# Redesigning an antibody Fv against the phenylalanine–tRNA ligase beta subunit

Target, the phenylalanine–tRNA ligase beta subunit from a bioreactor metagenome (possibly a single domain): MPKYPSTSRDIALLVKDDVIVKQIEDIIKANGEDLLESYKLFDVYKGSQIADGYKSIAYSIIYRSKDKTLTDEDVNKVHQNIIRELEEKLDAKLRSN

Starting Fv, with heavy (HC) and light (LC) chains each numbered sequentially: VH: EVQLVESGGGLVKPGGSLRLSCAASGFTFSIFEMNWVRQAPGKGLEWVSYINQDGSSTYYADTVKGRFTISRDNAKNSLYLQMNSLRAEDTAVYYCARGRSGPIVWGQGTTVTVSS VL: DIVMTQSPDSLAVSLGERATINCKSSQSLYQSDFNLNFLTWFQQKPGQPPKLLIYWASNRGSGVPDRFSGSGSGTDFTLTISSLQAEDVAVYYCQNTYNDGLTFGQGTKLEIK

Predicted complex (target, then binder):
Amino acid sequence: MPKYPSTSRDIALLVKDDVIVKQIEDIIKANGEDLLESYKLFDVYKGSQIADGYKSIAYSIIYRSKDKTLTDEDVNKVHQNIIRELEEKLDAKLRSN
Amino acid sequence: EVQLVESGGGLVKPGGSLRLSCAASGFTFSIFEMNWVRQAPGKGLEWVSYINQDGSSTYYADTVKGRFTISRDNAKNSLYLQMNSLRAEDTAVYYCARGRSGPIVWGQGTTVTVSS
Amino acid sequence: DIVMTQSPDSLAVSLGERATINCKSSQSLYQSDFNLNFLTWFQQKPGQPPKLLIYWASNRGSGVPDRFSGSGSGTDFTLTISSLQAEDVAVYYCQNTYNDGLTFGQGTKLEIK
Repeated sequence: MPKYPSTSRDIALLVKDDVIVKQIEDIIKANGEDLLESYKLFDVYKGSQIADGYKSIAYSIIYRSKDKTLTDEDVNKVHQNIIRELEEKLDAKLRSN
Repeated sequence: EVQLVESGGGLVKPGGSLRLSCAASGFTFSIFEMNWVRQAPGKGLEWVSYINQDGSSTYYADTVKGRFTISRDNAKNSLYLQMNSLRAEDTAVYYCARGRSGPIVWGQGTTVTVSS
Repeated sequence: DIVMTQSPDSLAVSLGERATINCKSSQSLYQSDFNLNFLTWFQQKPGQPPKLLIYWASNRGSGVPDRFSGSGSGTDFTLTISSLQAEDVAVYYCQNTYNDGLTFGQGTKLEIK
């Protein structure tokens, strides 16, 4: 049993067709530091409801600390860095919250 | 803790109108595609309408096209179905449903009865 | 629209036995960009909303018992309940999530023999 509760953040990304799931997951893993517990692909789509040349990919990202209950501020630092890296490295467009 | 709660169902005469609402909580509403699905008494599930994350793309089943309008208000975490020119065959439980191709979350349903 | 056809329309299975429900689509549900089949299975008990069982043809939803499994690809899909339990009495639906019309199969009623 984990000692402290987890916190989740969901993201939906619009990416170009040549971006693959592994590239997205590698960035999440590389930038989650010691707060990243897990991530899970929960929705995908490509079709007439998405602009040509693009596809939609959505992840749930789970954060937990071994040492304390995380605050929103703790998580937001790591989460926003993951988003920035996705935007910079993959030209991903975050579906706004 | 993810919840979808439909409301606005009721008894209406043929030719009338009704507006259904679905209040969402426990998740970031604006990143999810949403659907309406209905089920007539004793019948199977029938997909009714779809709307994407920002409302820019919508699609309808042929049986409701031209009479029903799906919409959403992301600031209010709400999904809507405007139903016009109602017919007896529109009598059903109406569910809102979250998701596109992956896991689907269902609401509790709201009952619409179209009867003279 | 993609037509989804389930078989059988109903079946009766003894407790502890295997139940098998088939679903065929009028065109392929395979999406090569993701290497996934866009097919979802639901369970619906009387008086309740539908409940997710399987998504992407073979992935179990959260909290779904291990006795439920999905298989198949392209146009032919199967839901299997490996050891039927009393609480599994329900109507089961498959759904296409491949194109703009998210059509359902007609349903399969499962009963205890």

All structures and effects on binding here were computational predictions, not measurements.

## Candidate 1

HC Ser30Tyr and HC Tyr50Phe yielded a binder predicted to match the starting design, which remained the parent. HC Tyr30 rested on target Ser96 and Asn97, which the serine had only grazed. HC Phe50 still lay against target Gln49 but, lacking the hydroxyl, lost its hydrogen bond. The gain and loss may have cancelled, or neither mattered much.

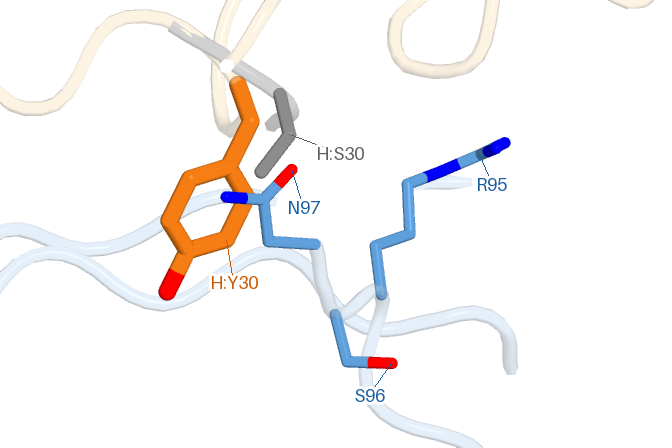
HC Ser30Tyr beside target Arg95, Ser96 and Asn97, with the old side chain gray, the new one orange and the target blue. In every panel, a dashed line is a polar contact in that particular model; a bond that most other predictions lack is treated as absent in the text.

## Candidate 2

With HC Thr28Ser and HC Arg100Gln, predicted affinity worsened, and the parent was kept. HC position 28 had no steady contact either way. HC Gln100 retained the backbone hydrogen bond to target Asp43 and the packing against target Tyr45, but lost arginine's hydrogen bond to that tyrosine. Removing a positive charge near the aspartate may also have hurt.

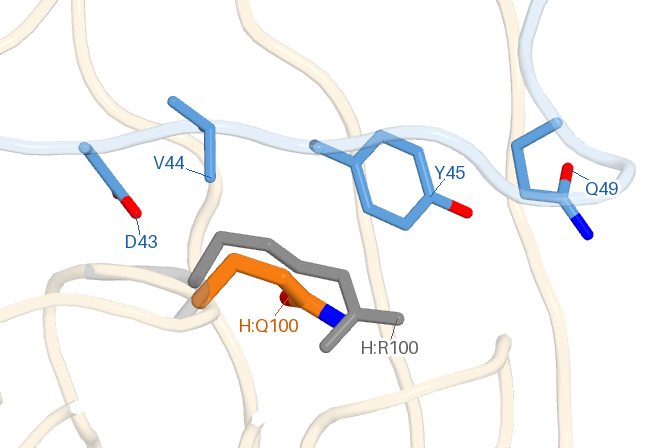
HC Arg100Gln with target Asp43, Val44, Tyr45 and Gln49.

## Candidate 3

The LC Phe34Gly, LC Tyr55Arg variant looked like a far worse binder than the parent in the prediction and was dropped. LC Phe34 had nestled among target Val44, Tyr45, Lys46, Lys55 and Ile57, whereas the framework residue LC Tyr55 only brushed target Lys40. No reliable pose emerged, but glycine would presumably leave the ring's site empty.

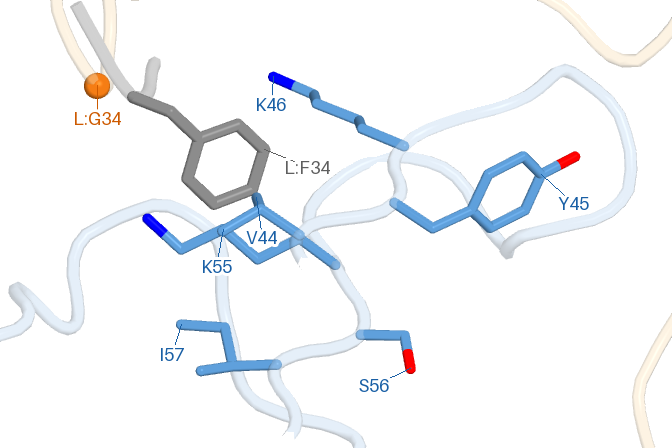
LC Phe34Gly among target Val44, Tyr45, Lys46, Lys55 and Ile57.

## Candidate 4

HC Gln53Val and LC Asp33Asn gave a binder computed to be equivalent to the parent, and neither was retained. HC Val53 leaned on target Arg95 as the glutamine had. LC Asn33 gave up a salt bridge to target Lys46, but hydrogen-bonded to target Lys55 and removed a like charge near target Asp17, plausibly an even trade.

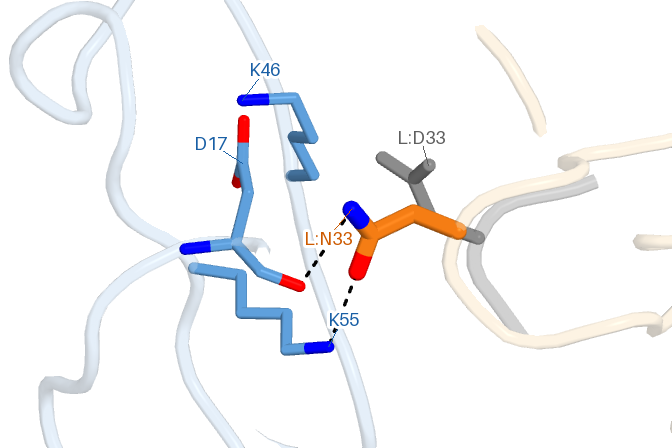
LC Asp33Asn with target Asp17, Lys46 and Lys55.

## Candidate 5

After HC Phe32Tyr and LC Asn99Asp, predicted affinity improved, and this became the parent. In CDR-H1, HC Tyr32 kept the ring contact with target Phe42 and added a hydrogen bond to target Asp10, a natural partner for a hydroxyl. LC position 99 only skimmed target Tyr45 before and after, while HC Tyr50 lost its bond to target Gln49. The new hydroxyl offered an attractive explanation, though the replacements were not tested separately.

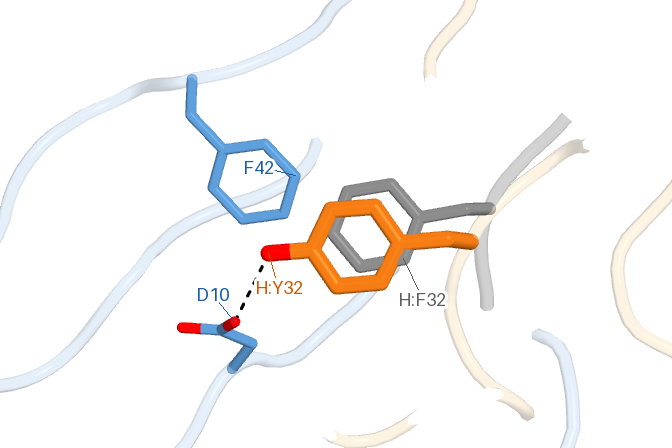
HC Phe32Tyr beside target Asp10 and Phe42.

## Candidate 6

The variant with HC Ser30Lys, HC Tyr32Phe and LC Gly101Pro was modelled as neither a better nor a worse binder, so the parent stood. HC Lys30 kept a backbone hydrogen bond to target Ser96, and LC position 101 still had no steady contact. Reverting to HC Phe32 removed the bond to target Asp10. New hydrogen bonds may have compensated, from HC Ser57 to target Gln49 and from LC Asp99 to target Tyr45 and Ser48.

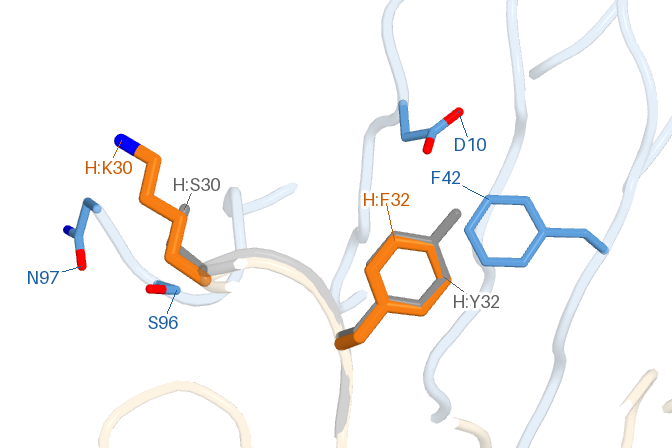
HC Tyr32Phe and HC Ser30Lys with target Asp10, Phe42, Ser96 and Asn97.

## Candidate 7

HC Ser30Lys, LC Gly101Pro and LC Leu102Phe yielded a binder predicted to be tighter, and all were carried forward. In CDR-L3, LC Phe102 reached target Tyr45, where leucine had made no steady contact. LC Pro101 did not engage the target, and HC Lys30 lost the backbone bond to target Ser96. LC Asp99 took over from LC Asp100 in bonding to target Ser48. Comparison with candidate 6 pointed to the new ring, the retained HC Tyr32, or both.

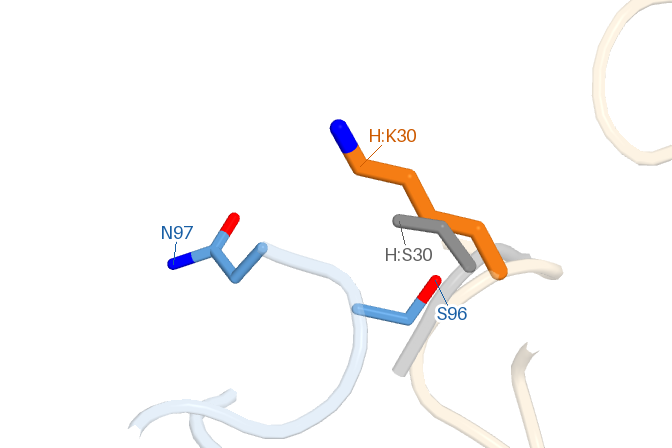
HC Ser30Lys near target Ser96 and Asn97.

## Candidate 8

With LC Gln31Glu and LC Phe102His, computed affinity improved, giving a new parent. LC His102 kept a ring against target Tyr45 and added a hydrogen bond that phenylalanine could not make. LC Glu31 lost a bond to the backbone of target Lys46 but stayed against that residue, where a negative charge should be welcome. Either replacement could have contributed.

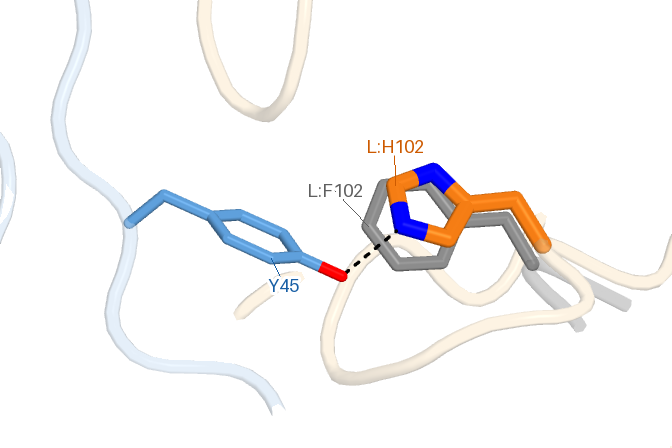
LC Phe102His beside target Tyr45.

## Candidate 9

The HC Tyr32Leu, LC Asp33Lys, LC Phe34Trp variant was predicted to bind far worse than the parent and was discarded. It could not be placed with confidence, so the reasons were inferred. LC Asp33 had formed salt bridges with target Lys46 and Lys55, which a lysine would repel. Tryptophan may have overfilled the LC Phe34 site, and leucine could not reproduce the HC Tyr32 bond to target Asp10.

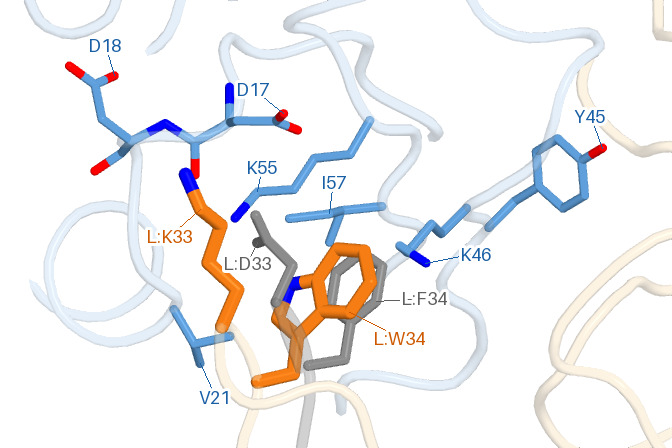
LC Phe34Trp and LC Asp33Lys with target Asp17, Tyr45, Lys46, Lys55 and Ile57.

## Candidate 10

HC Asp54Ser and HC Ser101His produced a binder expected to be far looser, leaving the parent unchanged. HC Asp54 had scarcely reached target Arg95, but HC Ser101 in CDR-H3 had hydrogen-bonded to target Asp43 and the backbone of target Val44. Histidine was probably too bulky for so close an approach, although there was no dependable pose to check.

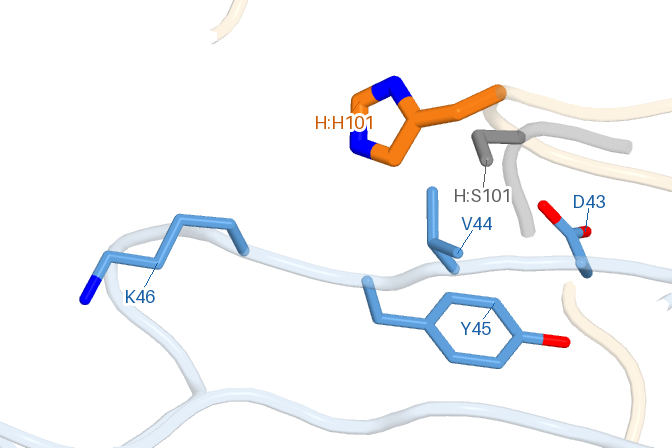
HC Ser101His with target Asp43, Val44, Tyr45 and Lys46.

## Candidate 11

After HC Lys30Arg, HC Gly99Ser and LC Tyr98Asp, predicted affinity fell sharply, and none was kept. The binding mode became uncertain. In the parent, HC Lys30 and HC Gly99 only grazed target Ser96 and Asp43, respectively, and LC Tyr98 bonded to target Tyr45 through its own backbone. These contacts did not explain so large a loss.

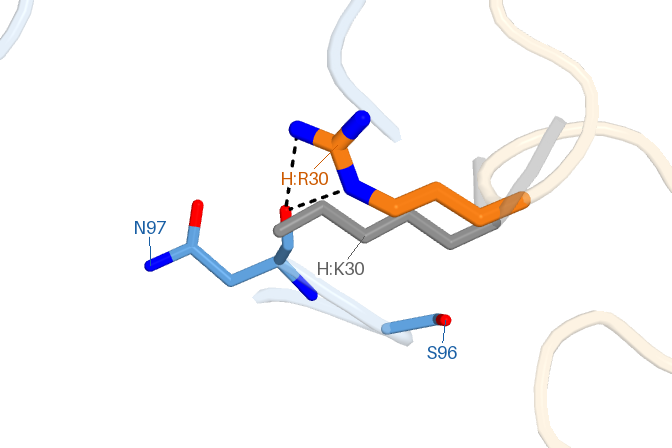
HC Lys30Arg near target Ser96 and Asn97.

## Candidate 12

The HC Ser57His, LC Phe34Gln variant looked far worse than the parent in modelled binding and was set aside. It had no convincing pose. HC Ser57 had hydrogen-bonded to target Gln49, and LC Phe34 had covered target Val44, Tyr45, Lys55 and Ile57. Polar glutamine seemed a poor match for that largely nonpolar patch. Glycine and tryptophan had also accompanied large losses there, suggesting a need for phenylalanine's size and shape, though none was tested alone.

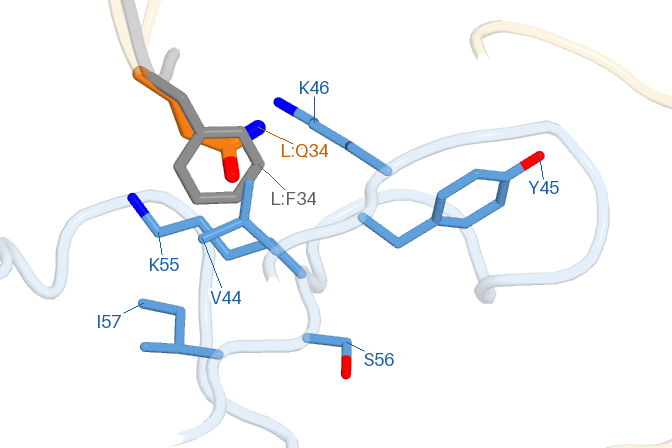
LC Phe34Gln laid onto the parent's pose, with target Val44, Tyr45, Lys55 and Ile57.

## Candidate 13

HC Lys30Gln and HC Gly102His yielded a binder predicted to be much looser, so the parent stayed. HC position 30 remained peripheral, near target Ser96. HC Gly102 had made a backbone hydrogen bond to target Asp43, whereas histidine lost it and merely brushed target Phe42 and Asp43. LC Trp56 also came away from target Leu41. A bulky side chain here may have held CDR-H3 off the target strand.

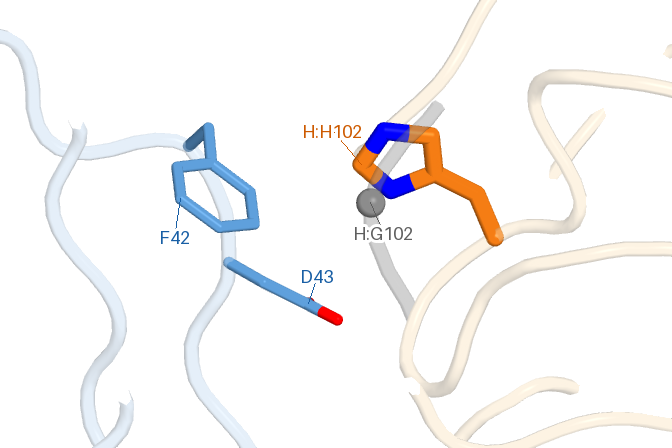
HC Gly102His beside target Phe42 and Asp43, with the parent laid onto the new pose.

## Candidate 14

With HC Arg100Pro and LC Thr97Asn, computed affinity worsened greatly, and the pair was dropped. No trustworthy complex emerged. HC Arg100 had lain against target Tyr45 and bonded to target Asp43 through its own backbone, while LC Thr97 had hardly touched that tyrosine. Proline, which lacks an amide hydrogen and restricts the backbone, could have disrupted this arrangement.

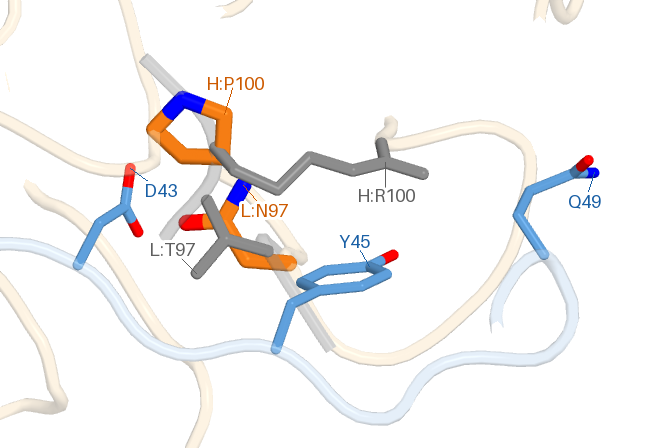
HC Arg100Pro and LC Thr97Asn laid onto the parent's pose, with target Asp43, Tyr45 and Gln49.

## Candidate 15

The HC Tyr50Leu, HC Ser57Tyr, HC Gly102Pro variant was modelled as a far worse binder and was not retained. Its placement was unreliable. Proline would probably have broken the HC Gly102 backbone bond to target Asp43, and tyrosine might have been too long to preserve the HC Ser57 bond to target Gln49. HC Tyr50 had made only glancing contact in the parent.

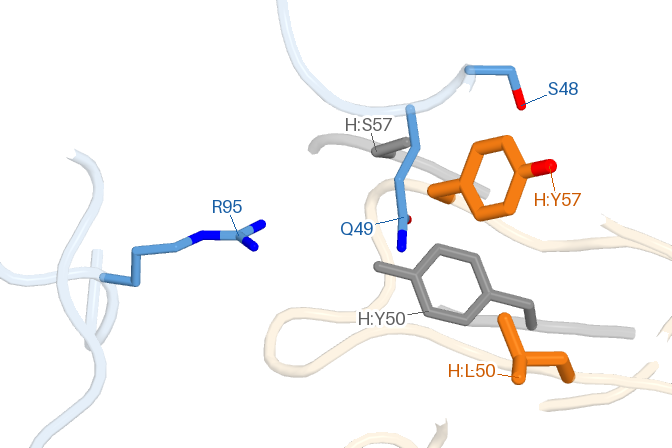
HC Ser57Tyr and HC Tyr50Leu with target Ser48, Gln49 and Arg95.

## Candidate 16

HC Ser101Thr and LC Phe38Leu gave a binder predicted to be looser, and the parent was kept. HC Thr101 preserved serine's hydrogen bonds to target Asp43 and Val44. LC Phe38 had pressed against target Val44 and Tyr45, but leucine only just reached the valine. LC Tyr98 and LC His102 lost their bonds to target Tyr45, which bonded instead to HC Arg100 and LC Asp100. Lost aromatic packing seemed the likelier cause, though it was not isolated.

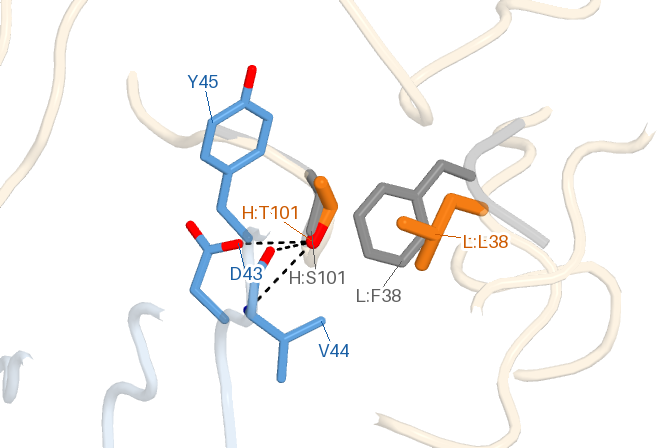
HC Ser101Thr and LC Phe38Leu with target Asp43, Val44 and Tyr45.

## Candidate 17

After HC Ser101Lys, HC Gly102Phe and LC Tyr55Arg, predicted affinity dropped steeply, and the parent stood. The pose was unresolved. Large side chains had displaced the small CDR-H3 residues that gripped target Asp43, and crowding presumably outweighed any attraction between lysine and that aspartate. LC Arg55 may also have brought a like charge toward target Lys40.

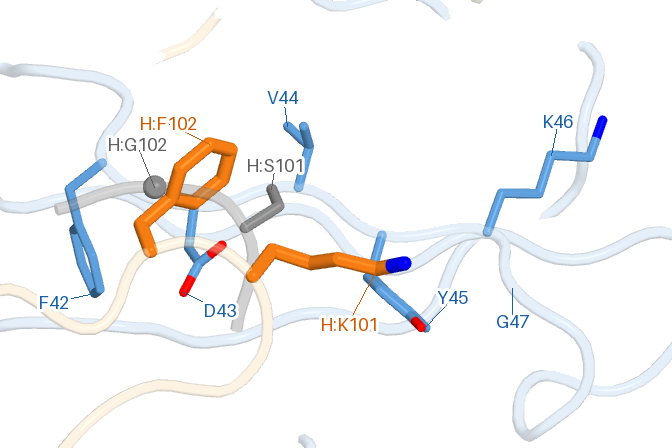
HC Ser101Lys and HC Gly102Phe laid onto the parent's pose, along target Phe42 to Gly47.

## The final design

Candidate 8 was the best overall, predicted to bind far better than the starting Fv, with moderate confidence in its interface. It carried HC Ser30Lys, HC Phe32Tyr, LC Gln31Glu, LC Asn99Asp, LC Gly101Pro and LC Leu102His.

Final sequence: VH: EVQLVESGGGLVKPGGSLRLSCAASGFTFKIYEMNWVRQAPGKGLEWVSYINQDGSSTYYADTVKGRFTISRDNAKNSLYLQMNSLRAEDTAVYYCARGRSGPIVWGQGTTVTVSS VL: DIVMTQSPDSLAVSLGERATINCKSSQSLYESDFNLNFLTWFQQKPGQPPKLLIYWASNRGSGVPDRFSGSGSGTDFTLTISSLQAEDVAVYYCQNTYDDPHTFGQGTKLEIK

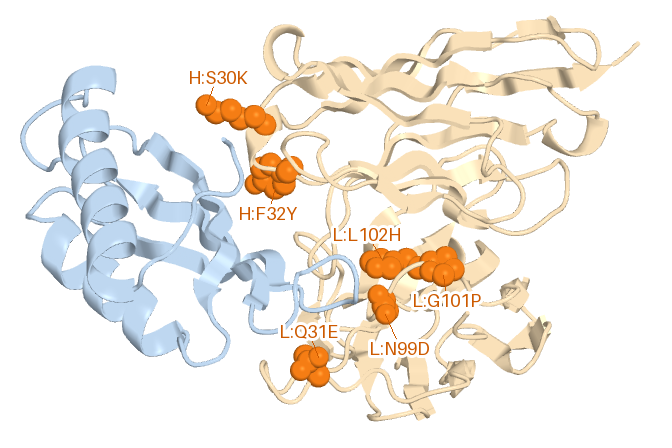
The whole final complex, with the target pale blue, the binder pale orange and side chains that differ from the start as orange spheres.

## What this target wanted

The modelled interface centered on the target strand from Leu41 to Tyr45. The predictions favored HC Arg100, Ser101 and Gly102 bonding to target Asp43, with the latter two kept small. They also favored aromatic rings at LC Phe34 and LC Phe38 over target Val44 and Tyr45, alongside LC Trp56, which was never varied.

Although replacements always came in groups, predicted gains accompanied rings that could both pack and hydrogen-bond: HC Tyr32 at target Asp10 and Phe42, and LC His102 at target Tyr45. They also accompanied acidic residues, LC Glu31 by target Lys46 and LC Asp99 by target Ser48. HC positions 30 and 53 appeared more tolerant.

The predictions disfavored designs with bulk at HC 101 or 102, proline in the CDR-H3 contact stretch, a positive charge at LC 33 facing the target's lysines, or loss of phenylalanine at LC 34 or 38.